User: What is the target, and where does the binder sit? Here are the sequences.

Target: MPSFRATIQITGLRPGHAPEEVMDMAVAAVGASHVVEANQLDIVAGIPRITVRFMVVASEYDAENQFARNAAVSMAHGVNMVATTGALRTFRRSAGKWLTV

Starting binder: NKKELKKKERELKLFYRFLKRLMQESIRFAKKKAKSEEEYKKLAKKIQKRYENFGQKVAEQQFPDIPEELRFGKIIKELNQ

Modelled complex:
């Protein structure tokens, strides 16, 4: 099963929500359709970035990438219920590298 | 290296300022929703502690090379200003 990462920048929280909720929403959104392998929060230029690593069922290469992009969009929708967001990116694990898809 | 450590300290400072802004927004929201001064004070203390704990956990994970005294001390100082 090919492995992917979706990353999303967090720019704020919506009123009444706690910072811990953001990762929970991200993992739940991806996990609804795909196996979540890992999750991480890191700081880039002072701004939090959430990463969810997940697997897509093996099929055709372009179809796999589209499933991953759709999962990243679902993650963004889930996170936006509790937070405001910036950059959303999707990467494929290929030959020891993370390629933008 | 001193240059790499200075860069990480700058990044941590930016993160604390971001976190303080989120905490202040959350406290302002609690003031609008609280039904009494007593309830507001309880909520604000809870929110402040939650952000201190969250900030400390992230700083420990993302900035392990910064001495703990500087990581923790900077969080407390920034959030209390």
């Amino acid at each position: 099963m090919p492995s992917f990462r979706a990353t999303i920048q967090i720019t704020g929280l919506r009123p009444g929500h706690a910072p811990e909720e953001v990762m929970d929403m991200a993992v739940a959104a991806v996990g609804a359709s795909h196996v979540v392998e890992a999750n991480q929060l890191d700081i880039v230029a002072g701004i939090p970035r959430i990463t969810v690593r997940f697997m897509v069922v093996a099929s055709e290469y372009d179809a796999e990438n589209q499933f991953a992009r759709n999962a990243a969009v679902s993650m963004a929708h889930g996170v936006n219920m509790v937070a405001t967001t910036g950059a959303l990116r999707t990467f494929r694990r290929s030959a020891g590298k993370w390629l933008t898809v | 290296n001193k240059k790499e450590l200075k860069k990480k300290e700058r990044e941590l400072k930016l993160f604390y300022r971001f976190l303080k802004r989120l905490m202040q927004e959350s406290i302002r929201f609690a003031k609008k929703k609280a039904k009494s001064e007593e309830e507001y004070k309880k909520l604000a203390k809870k929110i402040q502690k939650r952000y201190e704990n969250f900030g400390q956990k992230v700083a420990e994970q993302q900035f392990p090379d910064i001495p703990e005294e500087l990581r923790f001390g900077k969080i407390i100082k920034e959030l209390n200003q």

Model: The target is a thiamine-binding protein domain-containing protein, possibly just one domain of it. The site spans target residues Ile10 to Glu20, running from a strand through a loop into a helix, and Leu41 to Pro48, strand segments joined by a turn at Ala45 and Gly46. The 81-residue minibinder covers it mainly with two helices. All structures and binding outcomes here are in silico predictions, not measurements.

User: With the starting binder as the template, what does Glu11Lys + Arg50Lys + Phe63Tyr do?

Model: Binder Glu11 hydrogen-bonds to the backbone of target Ala45 and Gly46, Arg50 lies against target Ala18 and Glu20, and Phe63 touches target Ile43. The variant underperforms badly in silico, with no reliable binding geometry. Lysine cannot accept hydrogen bonds as glutamate does, which may contribute.

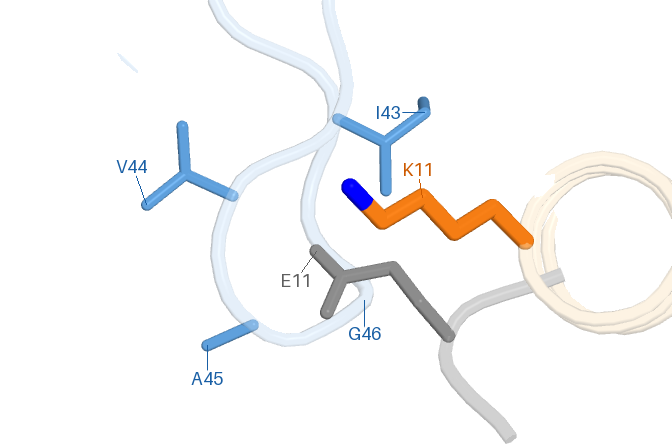
Glu11Lys beside target Ile43 to Gly46, with the old side chain gray, the new one orange and target residues blue. Here and below, any dashes link polar atoms that lie close in one sampled model; the description keeps to bonds found in a majority of the models.

User: What about Phe29Ile + Gln62Ala?

Model: Binder Phe29 rests on target Pro15 and Gly16, while Gln62 hydrogen-bonds to the target's Leu41 backbone and touches Asp42 and Ile43. Predicted affinity is much lower, and the binder's placement is uncertain. Losing either the flat ring or the hydrogen-bonding amide could be responsible.

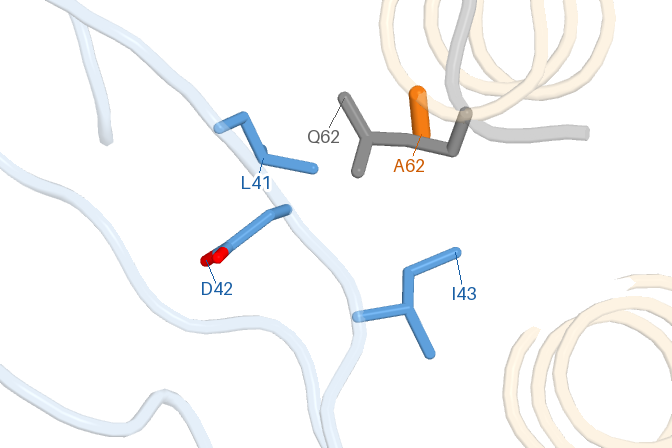
Gln62Ala with target Leu41, Asp42 and Ile43.

User: And Phe18Leu + Leu22Val + Gln61Met?

Model: Binder Phe18 contacts target Thr11 and Pro48, Leu22 covers target Gly12 and Leu13, and Gln61 only grazes target Leu41. This variant is far inferior by the score and has no dependable pose. The smaller side chains at 18 and 22 may leave gaps, despite remaining hydrophobic.

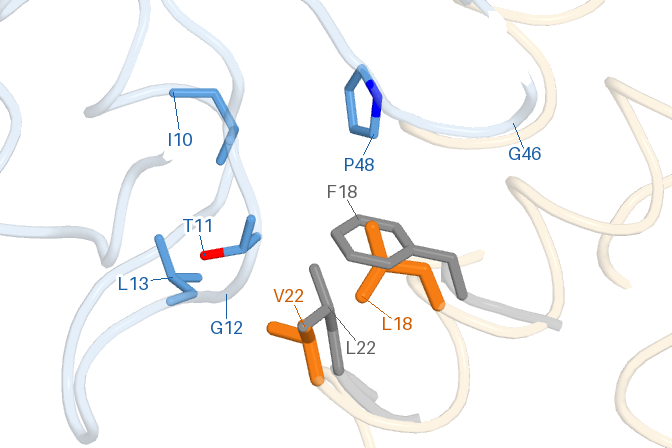
Phe18Leu + Leu22Val near target Thr11, Gly12, Leu13 and Pro48.

User: How does Phe15Met + Val58Thr fare?

Model: Binder Phe15 sits against target Ile43 and Pro48, and Val58 against target Leu41 and Ile43. The pair is predicted to destabilize the complex severely, leaving its arrangement unresolved. Methionine lacks the ring's broad face and threonine brings a hydroxyl to a nonpolar patch, so either may loosen the packing.

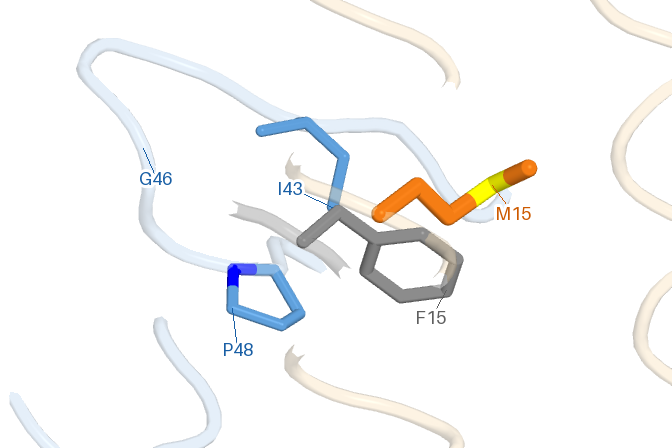
Phe15Met with target Ile43, Gly46 and Pro48.

User: What happens with Glu11Ser + Arg50Tyr + Gln61Phe?

Model: In the template, Glu11 bonds to the target's turn, Arg50 neighbors target Glu20, and Gln61 is peripheral. The variant scores far below it, without a credible docked structure. Serine may be too short to reach the turn, and tyrosine removes a positive charge beside an acidic residue.

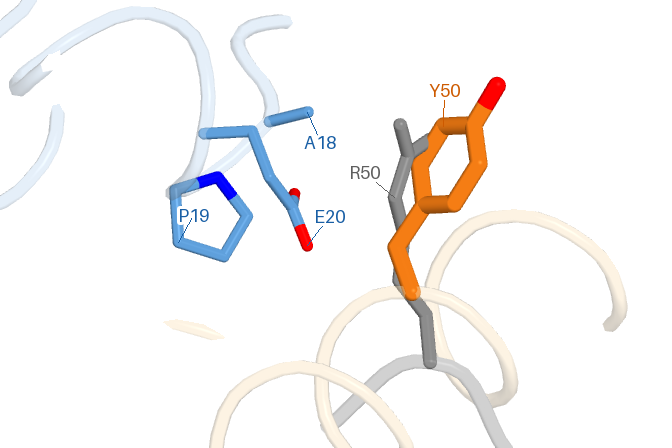
Arg50Tyr with target Ala18, Pro19 and Glu20.

User: And Glu11Leu + Phe54Tyr?

Model: Binder Glu11 meets the backbone of the target's turn, and Phe54 lies over target Pro19 and Glu20. Predicted affinity falls sharply, and no trustworthy pose emerges. Leucine's side chain cannot hydrogen-bond, which might explain the result even if tyrosine is tolerated.

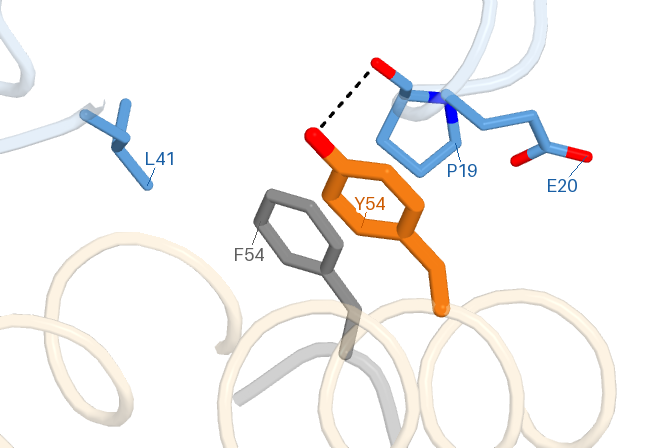
Phe54Tyr with target Pro19, Glu20 and Leu41.

User: What does Arg21Lys + Arg50Trp give?

Model: Binder Arg21 brushes target Thr11, and Arg50 runs along target Ala18 and Glu20. In silico, the variant underperforms by a wide margin, with its position undetermined. Tryptophan is rigid and uncharged, plausibly a poor substitute beside the target's glutamate, though Arg21Lys may share responsibility.

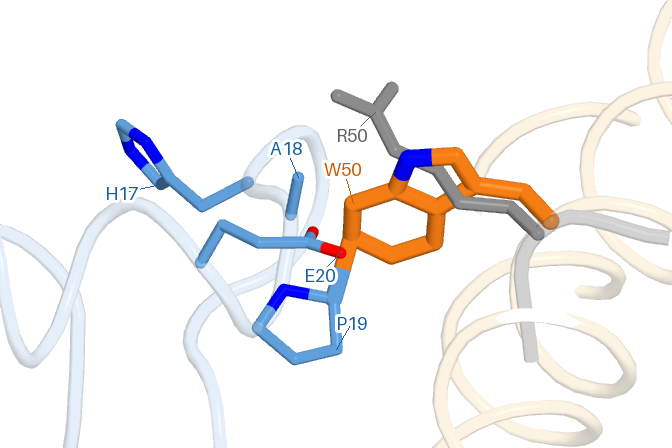
Arg50Trp beside target His17 to Glu20.

User: How about Glu11Arg + Arg50Val + Gln61Ala?

Model: The original binder residues contact the target's turn, its Ala18 and Glu20, and, faintly, its Leu41, respectively. The combination is predicted to destabilize the complex greatly, and new contacts cannot be assigned. Arginine reverses the charge at 11, while valine sacrifices reach and charge at 50. Either could be costly.

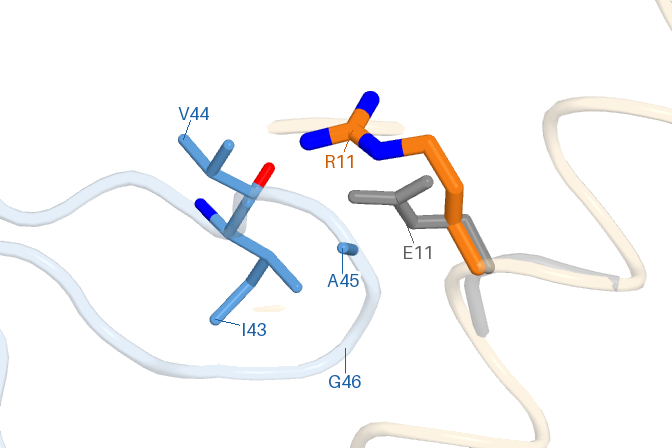
Glu11Arg near target Ile43 to Gly46, with the variant overlaid on the earlier design's pose.

User: And Leu14Thr + Tyr51His?

Model: Binder Leu14 touches target Gly46, and Tyr51 leans on target Pro19. By the score, this variant is greatly inferior. Thr14 and His51 keep those partners, though binder Arg50 loses contact with target Ala18. Smaller, more polar residues may pack less well, but the contacts hardly explain so large a drop.

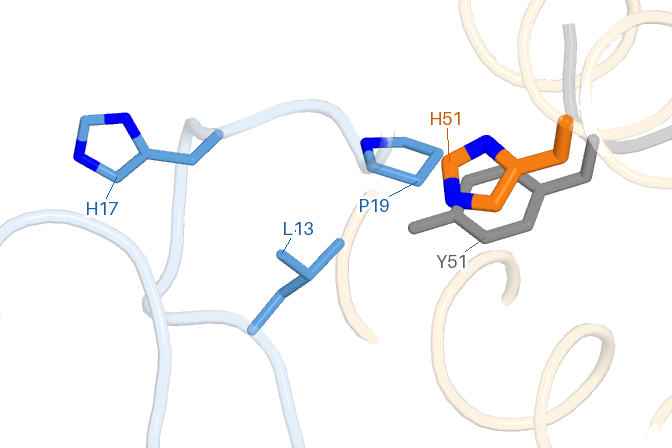
Tyr51His with target Leu13, His17 and Pro19.

User: What comes of Phe15Leu + Arg21Glu?

Model: Binder Phe15 spans target Ile43 and Pro48, while Arg21 just reaches target Thr11. Predicted affinity is far lower, with no settled binding mode. Leucine may cover the patch less fully than a ring, although the charge reversal at 21 clouds that inference.

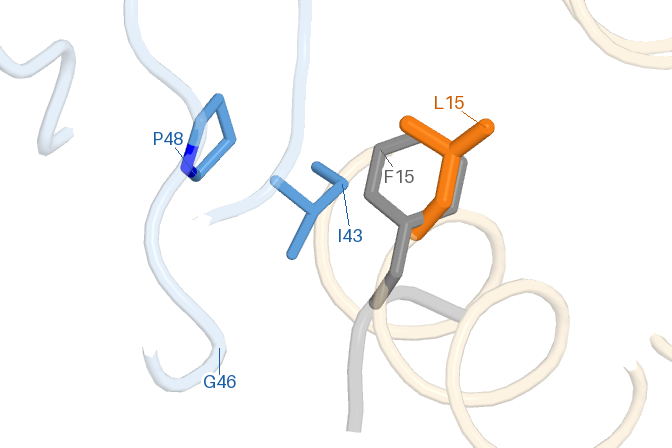
Phe15Leu with target Ile43, Gly46 and Pro48.

User: What about Phe15Lys + Phe29Tyr + Phe54Met?

Model: Each of these binder rings lies against a target proline: Pro48, Pro15 and Pro19, respectively. The variant underperforms heavily in silico and cannot be placed reliably. Aromatic faces generally suit proline, so removing the rings at 15 and 54 is a likely cause, especially with lysine's charge near target Ile43.

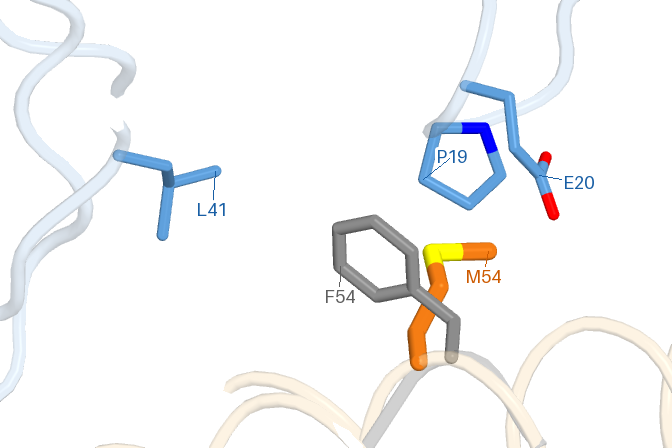
Phe54Met near target Pro19, Glu20 and Leu41, with the variant superimposed on the earlier design's pose.

User: And Phe29Tyr + Glu52Leu?

Model: Binder Phe29 covers target Pro15 and Gly16, whereas Glu52 has no consistent target partner. This variant outperforms the starting design in silico and becomes the template, carrying both mutations forward. Tyr29 keeps the same loop contacts, and Leu52 stays off the interface. The contacts do not explain the gain or show which mutation supplies it. Still, Tyr29 seems an unlikely culprit in the previous variant.

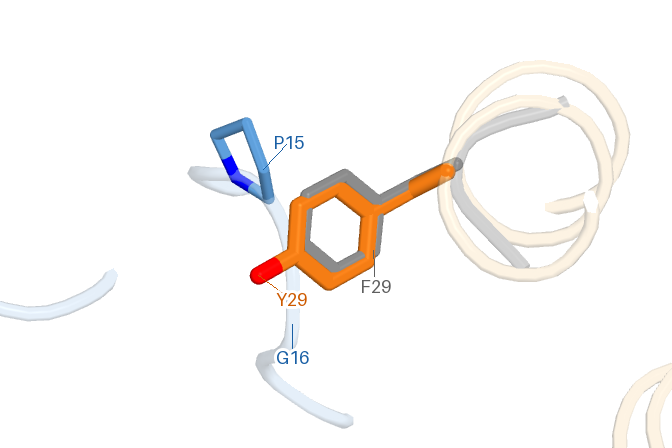
Phe29Tyr with target Pro15 and Gly16.

User: On that template, what does Phe15Gln + Phe54Glu do?

Model: Binder Phe15 contacts target Ile43 and Pro48, and Phe54 contacts target Pro19 and Glu20. A large destabilization is predicted, with no well-defined complex. Both mutations trade a ring for a polar group, and Glu54 may also repel target Glu20.

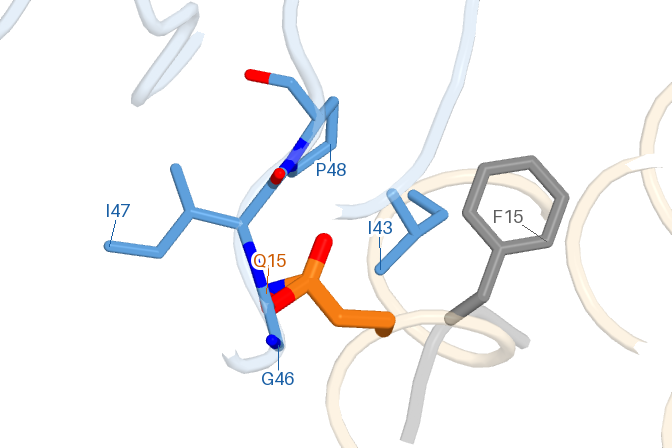
Phe15Gln with target Ile43, Gly46, Ile47 and Pro48.

User: How does Glu9Ile + Glu25Lys + Gln62Asn fare?

Model: Binder Glu9 has no regular target contact, Glu25 skims target Leu13, and Gln62 hydrogen-bonds to the target's Leu41 backbone. Predicted affinity is higher, so all three mutations enter the template. Asn62 bonds to the backbone of target Ile43 as well as Leu41, and still touches Asp42 and Ile43. Ile9 and Lys25 make no lasting target contact, and binder Arg21 loses a hydrogen bond it makes to the target's Thr11 backbone in the preceding template. The shorter amide may fit the strand better, but no variant isolates its effect.

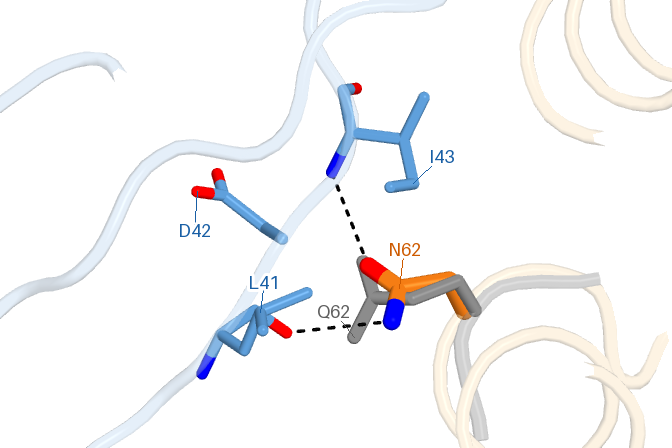
Gln62Asn with target Leu41, Asp42 and Ile43.

User: What about Glu11Gln + Phe54Gly?

Model: In this template, Glu11 touches target Ile43 and Ala45 and bonds to the Ala45 and Gly46 backbone, while Phe54 covers target Pro19 and Glu20. The variant is much inferior by the score. Gln11 leaves the turn and bonds to the target's Ile43 backbone, Gly54 scarcely meets its partners, and binder Phe18 loses the contact it has with target Ile47 in the template. Both the lost turn bonds and the missing ring probably contribute, and glycine may also weaken the helix.

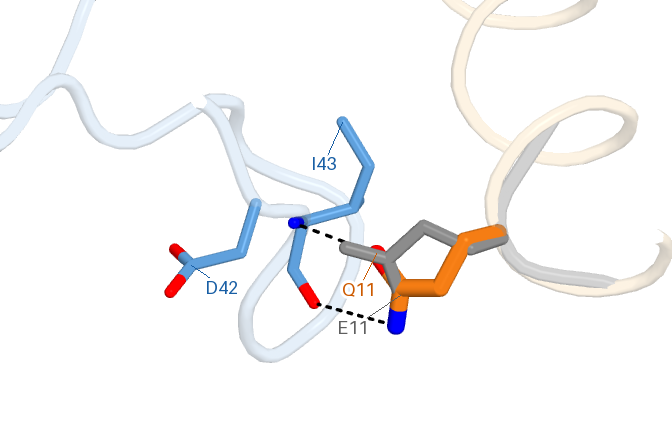
Glu11Gln near target Asp42 and Ile43, with the old binder overlaid on the new pose.

User: And Glu11Tyr + Phe18Asn?

Model: Binder Glu11 holds the target's turn, and Phe18 lies against target Thr11, Ile47 and Pro48. Predicted affinity drops steeply, and the pose is unreliable. Tyrosine probably cannot reproduce the carboxylate's bonds, while asparagine offers little nonpolar surface.

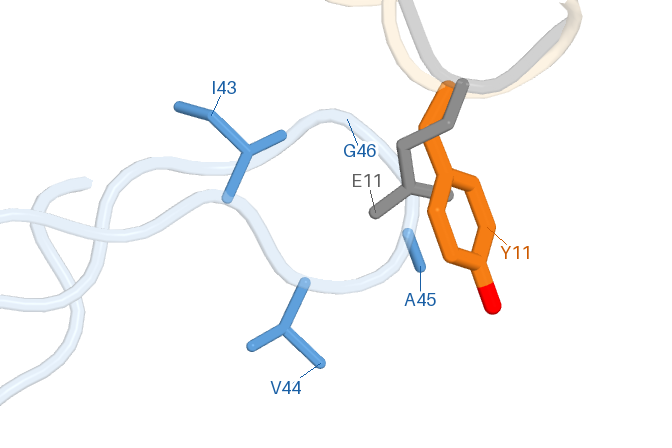
Glu11Tyr near target Ile43 to Gly46, with the variant placed on the earlier design's pose.

User: Which design comes out best overall?

Model: It is the template carrying Glu9Ile + Glu25Lys + Phe29Tyr + Glu52Leu + Gln62Asn, which outperforms the starting binder in silico and has a confidently predicted interface.

Final binder: NKKELKKKIRELKLFYRFLKRLMQKSIRYAKKKAKSEEEYKKLAKKIQKRYLNFGQKVAEQNFPDIPEELRFGKIIKELNQ

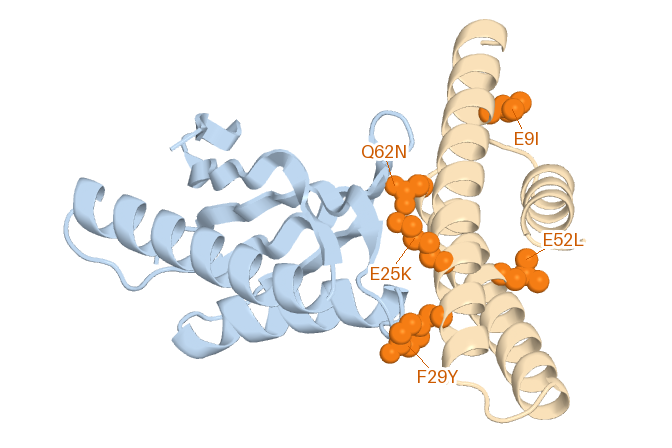
The whole final complex, with the target pale blue, the binder pale orange and side chains that differ from the start as orange spheres.

User: So what does this target want from a binder?

Model: The predictions favor aromatic rings against its prolines: binder Phe15 and Phe18 on target Pro48, Tyr29 on Pro15, and Tyr51 and Phe54 on Pro19. Nonpolar side chains complete the surface, with binder Leu22 on target Gly12 and Leu13, and Val58 and Phe63 around target Ile43.

They also favor specific polar partners: binder Glu11 for the backbone of target Ala45 and Gly46, an amide such as Asn62 for the backbone of Leu41 and Ile43, and Arg50, which forms a salt bridge with target Glu20 in the final model.

They disfavor replacing Glu11 or Arg50, removing the rings, and making the packing residues smaller or much more polar. Because every variant combines mutations, these preferences are inferences about each position's role.